Student: What surface of the target does this antibody Fv cover?

Tutor: It covers a patch of helices and loops on small ribosomal subunit protein uS19 from Latilactobacillus sakei subsp. sakei, where hydrophobic side chains lie beside acidic ones. All the structures and outcomes we discuss are computed, with no experimental confirmation.

Student: The target sequence is: MSRSLKKGPFADAHLLNKIEAQADSEKKQVIKTWSRRSTIFPSFIGYTIAVYDGRKHVPVFISDDMVGHKLGEFVPTRTFHGHGNDDKKTKAR

The starting Fv, numbered sequentially along each chain, is: VH: QVQLVQSGAEVKKPGASVKVSCKAFGYTFTDSSIHWVRQAPGQGLEWVGWIFPSSGNTNYAQKFQGRVTMTRDTSISTAYMELSRLRSDDTAVYYCARSKLGLFYLDIWGQGTMVTVSS VL: DIQMTQSPSSVSASVGDRVTIACRASESIYKFLNWYQQRPGKAPQLLIYAASKLYSGVPSRFSGSGSGTDFTLTINSLQPEDFATYYCQQFLGFVMTFGGGTKLEIK

Here is the predicted structure of the unmutated complex.
Amino acid sequence: MSRSLKKGPFADAHLLNKIEAQADSEKKQVIKTWSRRSTIFPSFIGYTIAVYDGRKHVPVFISDDMVGHKLGEFVPTRTFHGHGNDDKKTKAR
Amino acid sequence: QVQLVQSGAEVKKPGASVKVSCKAFGYTFTDSSIHWVRQAPGQGLEWVGWIFPSSGNTNYAQKFQGRVTMTRDTSISTAYMELSRLRSDDTAVYYCARSKLGLFYLDIWGQGTMVTVSS
Amino acid sequence: DIQMTQSPSSVSASVGDRVTIACRASESIYKFLNWYQQRPGKAPQLLIYAASKLYSGVPSRFSGSGSGTDFTLTINSLQPEDFATYYCQQFLGFVMTFGGGTKLEIK
């Protein structure tokens, strides 16, 4: 029972620090994060959080229906699919 | 005037249910969350849960899981808290309070609804 | 759940005194801490949010400080209307919890 129970929802400290720093600000700057695993807390509503997808930070506006989901759910991971100069050859090639 | 107005006092027997209403005035109901907080006579404040009126999403304190249901009717700017399988230690004043979305403090409180559970 | 411990549970003081009330969280809540005043027979009212920010209309004799786990509410030069019960409250995540309250009484 006790060991099988998961701890409560997780949010990375760096993300929480950035939210806290702007909690009552009229001009909320976009928050960059690599923390795809962080759960969206009620205090995140109204922020735009730019979440890393493996290549760039993708901005996500947080609304109340997103609370309880993880940030990564709104930003699909990207495998590099830029068909530049070499990747077809390498996967075979 | 920004205010929350709650339904009147209730007297219930153990095992019954109670549904308390909380009507919002003077602000856009869906731009805020509604929290329910209770206070037993002579005791401190105890958080029951929250609801987001826009989405209907809820979260309840663990001790109320399975007994509390929070709902809303956005057409009349009203939130509801229903508590079932009442017992004498549920006797309390039940407050609704709002927090603007994205904030974490309760800036407007209803007047409270006394719920008395007695055999 | 994050537990909030207030101390003292009650304090007697005179008009004009300075009073400090402490609140401790069981784990870091950063500055996601608020203070409320509840006068007898009334709903609570917000005093301080984000540990130290004075809510609109609240007299400047009220102040808050702290971050992480240790927080204080200070009332400088108590007035007759300040005799009430004070609650700290955290809302870091999904669950809100209140401290047990501090009753401030006239000596």

With that as the parent, what does heavy F52Y in CDR-H2 do?

Tutor: The mutant is predicted to bind about as well. Phenylalanine lies against target P42, I45, D64 and V67, and tyrosine keeps all but P42. Nearby, heavy S55 gains a hydrogen bond to target D64, and heavy N57 to the backbone of V67, without a net benefit.

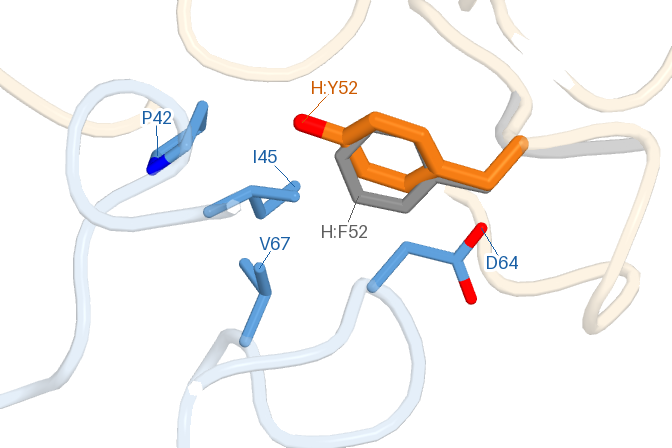
Heavy F52Y is shown with the old side chain gray, the new one orange, and target P42, I45, D64 and V67 blue. Here and below, any dashes link polar atoms that lie close in one sampled model; the text follows the consensus of the predictions, so the two can differ.

Student: And a positive charge there, heavy F52K?

Tutor: That underperforms in silico. Lysine forms a salt bridge with target D64 but gives up the ring's hydrophobic contacts. The pose shifts, bringing heavy F104 against target P42 and I45 while light Y49 loses target D24. The charge pair seems a poor trade for an aromatic ring.

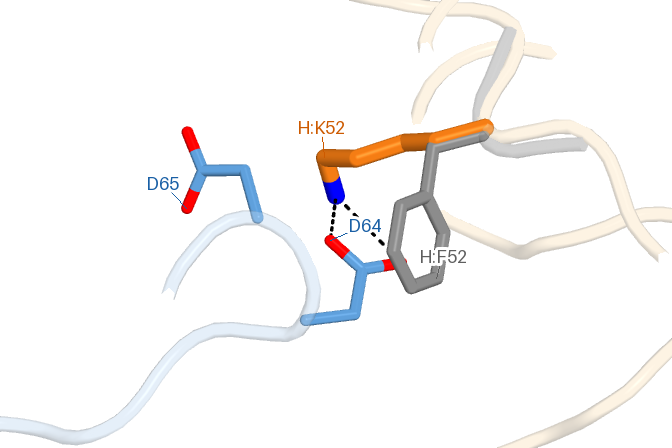
Heavy F52K appears near target D64 and D65, with the old binder laid onto the new pose.

Student: What about heavy S54T in the same loop?

Tutor: It ties in the prediction. Serine and threonine both only graze target D64, so the added methyl group apparently has little to do.

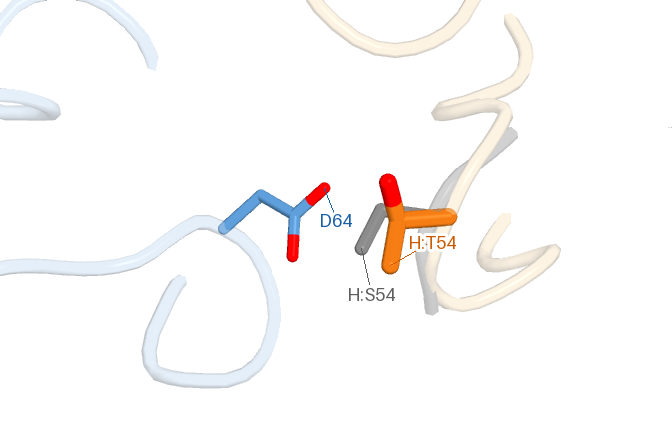
Heavy S54T is shown beside target D64.

Student: How does light F94L in CDR-L3 fare?

Tutor: It comes out ahead in the prediction and becomes the parent. Leucine keeps contact with target P9, F41 and G68 while letting go of T39 and V67, so a smaller hydrophobic side chain may fit these loops more comfortably. The hydrogen bonds from heavy S55 and N57 appear again, but since they also accompany heavy F52Y, they probably aren't the whole explanation.

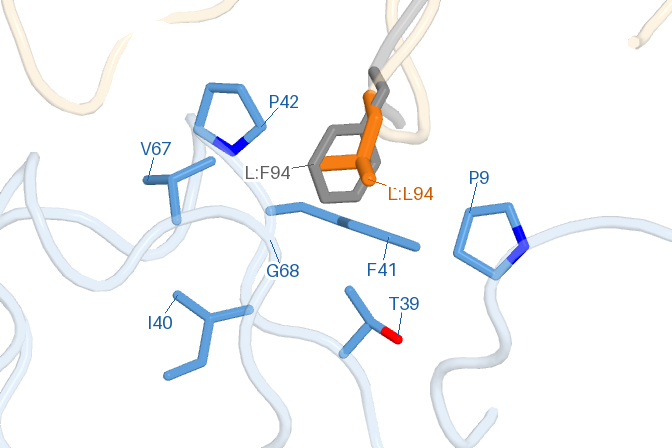
Light F94L sits among target P9, T39, F41, V67 and G68.

Student: What happens with heavy N57F/F104L, in CDR-H2 and CDR-H3?

Tutor: The pair is expected to hurt. Heavy N57 hydrogen-bonds to the backbone of target D64 and V67, whereas phenylalanine can only rest against V67 and G68. Heavy S55 also loses its bond to D64, though heavy S54 gains one. At heavy 104, faint contact with target A23 and S43 becomes firmer contact with P42 and S43. The lost bonds may matter, but neither replacement is isolated.

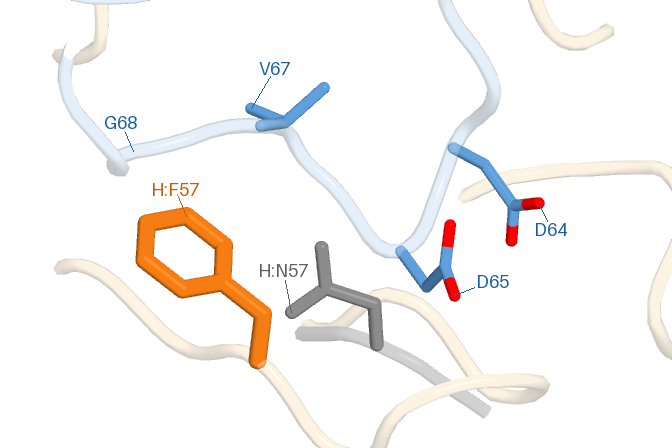
Heavy N57F is drawn with target D64, D65, V67 and G68.

Student: And light K53R in CDR-L2?

Tutor: Predicted binding hardly changes. Lysine already makes a salt bridge with target D24. Arginine keeps it and lies more closely against that residue, so either positive charge seems to serve.

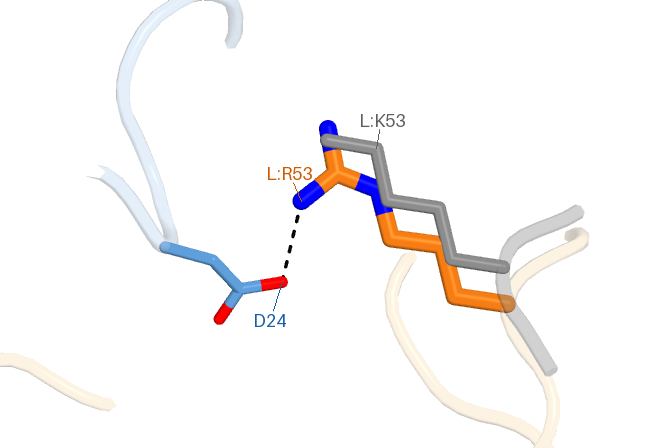
Light K53R is shown beside target D24.

Student: What about heavy G102N in CDR-H3 together with light L94H?

Tutor: This mutant is predicted to bind far worse. Glycine only brushes target P42, S43 and I45, while asparagine presses against S43 and I45 and hydrogen-bonds to the I45 backbone. Histidine keeps target P9 and F41 but exchanges G68 for P42, and light F32 loses target I19. These contacts don't explain so large a drop. Perhaps the heavy loop needs glycine's flexibility, or polar histidine suits its hydrophobic neighbours poorly.

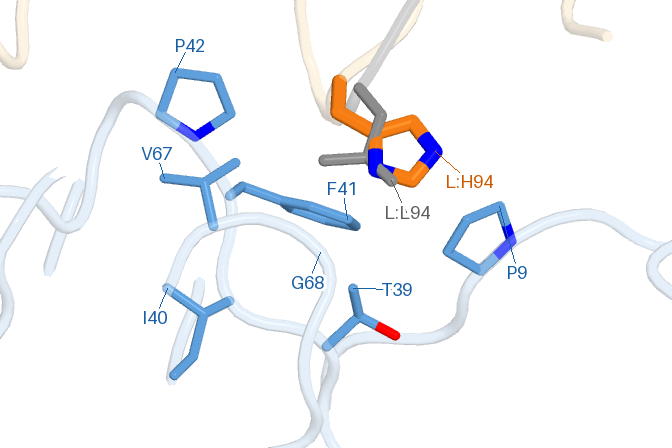
Light L94H sits among target P9, F41, P42 and G68.

Student: What does heavy F104W do?

Tutor: It finishes level with the parent in silico. Phenylalanine skims target A23 and S43, whereas the larger tryptophan reaches P42. That added contact brings no clear gain.

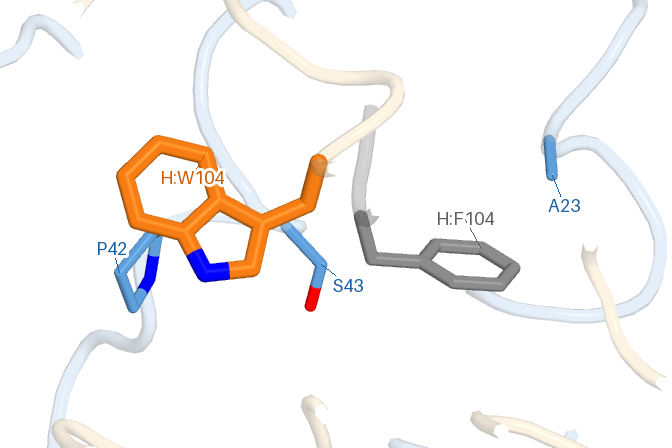
Heavy F104W appears with target A23, P42 and S43.

Student: How about light L94Y/V95P?

Tutor: It comes out far behind in the prediction. In the parent, light L94 meets target P9, F41 and G68, and light V95 has no consistent partner. The mutant cannot be placed reliably on the target, so there are no new contacts to interpret. Tyrosine's bulk and hydroxyl, or proline's restriction of the backbone, could be responsible.

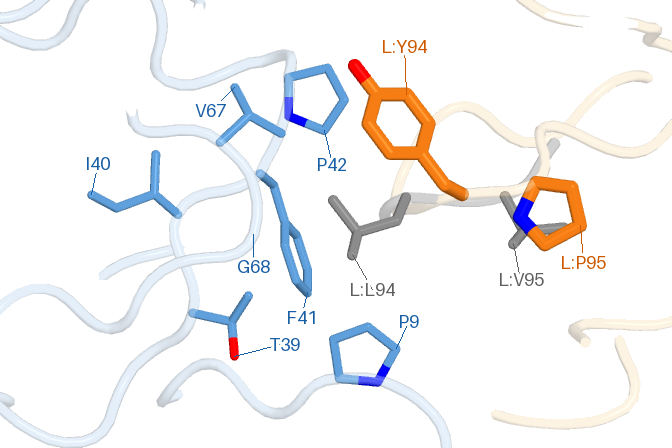
Light L94Y/V95P is drawn with target P9, F41, P42 and G68.

Student: And heavy L103K/Y105W in CDR-H3?

Tutor: This mutant outperforms the parent in silico and takes its place. Leucine only grazes target A23, while lysine hydrogen-bonds to its backbone. Tyrosine has no lasting contact, while tryptophan's broader ring rests against A23. Together they seem to secure the target loop just past the helix, though the credit can't be divided.

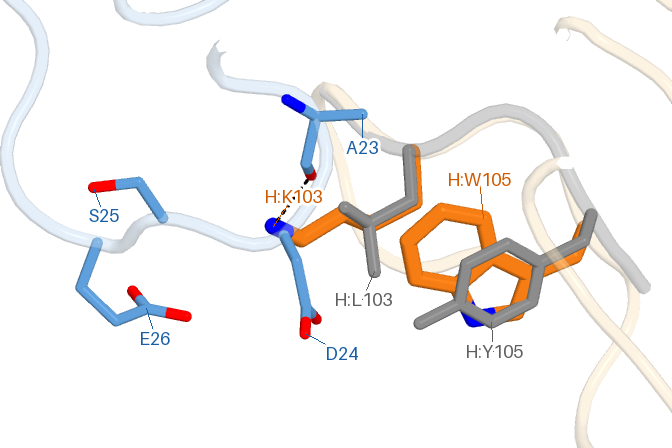
Heavy L103K/Y105W is shown near target A23, D24, S25 and E26.

Student: On that parent, what comes of heavy F104W with light K53R?

Tutor: They are expected to make little difference. Tryptophan extends the contact at heavy 104 from target A23 to E20 and S43, and arginine preserves the salt bridge with target D24. Heavy K103 also ends up near target K28, where repulsion between like charges might offset any gain.

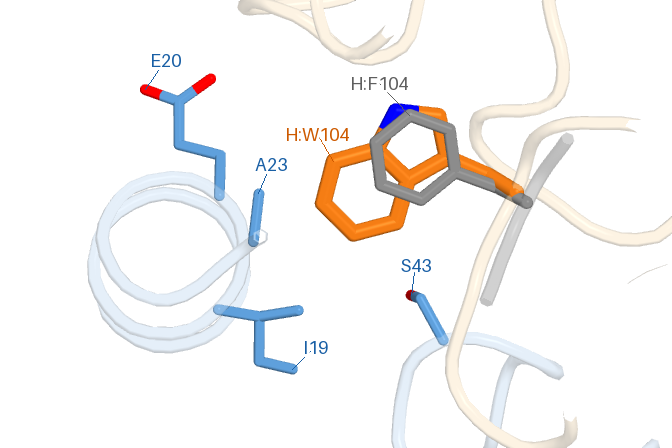
Heavy F104W appears with target I19, E20, A23 and S43.

Student: What about light Y30F in CDR-L1?

Tutor: The prediction is a draw. Both rings lie along the target helix at L16 and N17, with tyrosine also meeting E20 and phenylalanine A13. The hydroxyl looks dispensable.

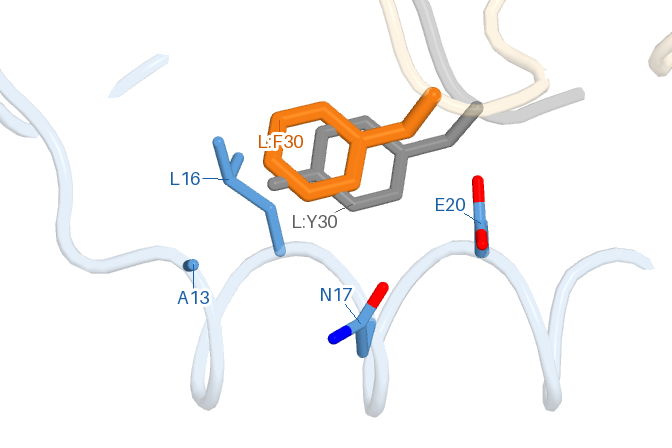
Light Y30F lies beside target A13, L16, N17 and E20.

Student: And light K53R alone on this parent?

Tutor: Again, predicted binding is about the same. Both side chains rest against target D24 and form the salt bridge, so lysine stays.

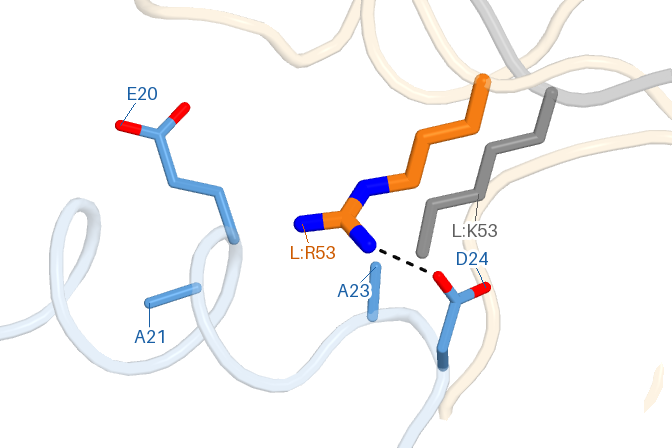
Light K53R is drawn with target E20, A21, A23 and D24.

Student: How does heavy W105D do with light K31N in CDR-L1?

Tutor: It is predicted to bind worse. Asparagine keeps light K31's contact and backbone hydrogen bond with target E20. Aspartate, however, loses tryptophan's contact with target A23. Heavy K103's bond to A23 goes too, as does light Y49's hold on target D24. That points toward the aspartate, plausibly unwelcome near an acidic stretch, although removing lysine's charge near E20 could contribute.

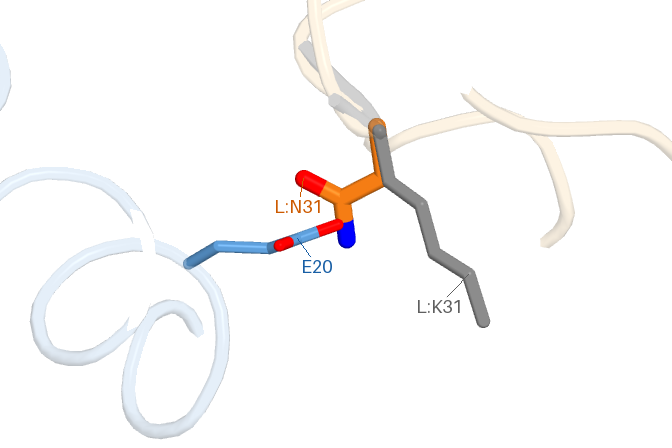
Light K31N is shown beside target E20.

Student: What about heavy N57F/L101Y, in CDR-H2 and CDR-H3?

Tutor: It matches the parent in silico. Phenylalanine again forfeits the hydrogen bonds to the target backbone, this time settling against D65. Tyrosine keeps leucine's contact with target I45 and adds a hydrogen bond to D64, while heavy S55 and G102 gain backbone hydrogen bonds with D64 and I45, respectively. Gains and losses may cancel.

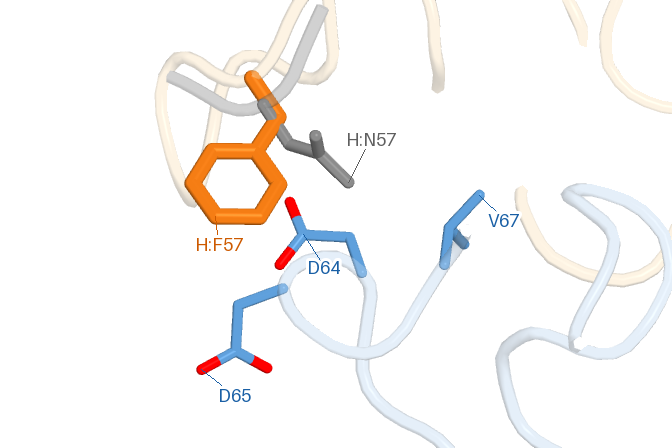
Heavy N57F appears with target D64, D65 and V67.

Student: Which design is best overall?

Tutor: The one carrying light F94L and heavy L103K/Y105W. It is predicted to bind far better than the starting Fv, with a confidently modelled interface.

Its sequence is: VH: QVQLVQSGAEVKKPGASVKVSCKAFGYTFTDSSIHWVRQAPGQGLEWVGWIFPSSGNTNYAQKFQGRVTMTRDTSISTAYMELSRLRSDDTAVYYCARSKLGKFWLDIWGQGTMVTVSS VL: DIQMTQSPSSVSASVGDRVTIACRASESIYKFLNWYQQRPGKAPQLLIYAASKLYSGVPSRFSGSGSGTDFTLTINSLQPEDFATYYCQQFLGLVMTFGGGTKLEIK

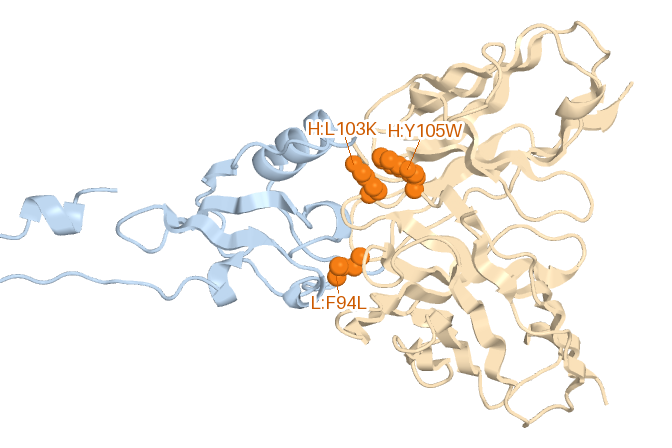
The whole final complex shows the target in pale blue and the binder in pale orange, with side chains that differ from the start as orange spheres.

Student: So what does this target want from a binder?

Tutor: The predictions favor hydrophobic cover over target P42, I45 and V67, supplied by an aromatic ring at heavy 52 along with heavy W50, heavy L101 and light F91. Against target P9, F41 and G68, they prefer leucine to phenylalanine at light 94. Along the helix from L16 to E20, either phenylalanine or tyrosine serves at light 30, beside light K31, F32 and L92.

Around those patches, they favor heavy K103 and W105 together at target A23, with light Y49 and a positive side chain at light 53 meeting target D24. Heavy S55 and N57 supply hydrogen bonds around target D64 and V67.

They argue against trading the ring at heavy 52 for lysine. With less certainty, because these replacements come in pairs, they also discourage aspartate at heavy 105, asparagine at heavy 102, polar rings at light 94 and proline at light 95. Extra contact alone, as with tryptophan at heavy 104, is not enough to improve predicted binding.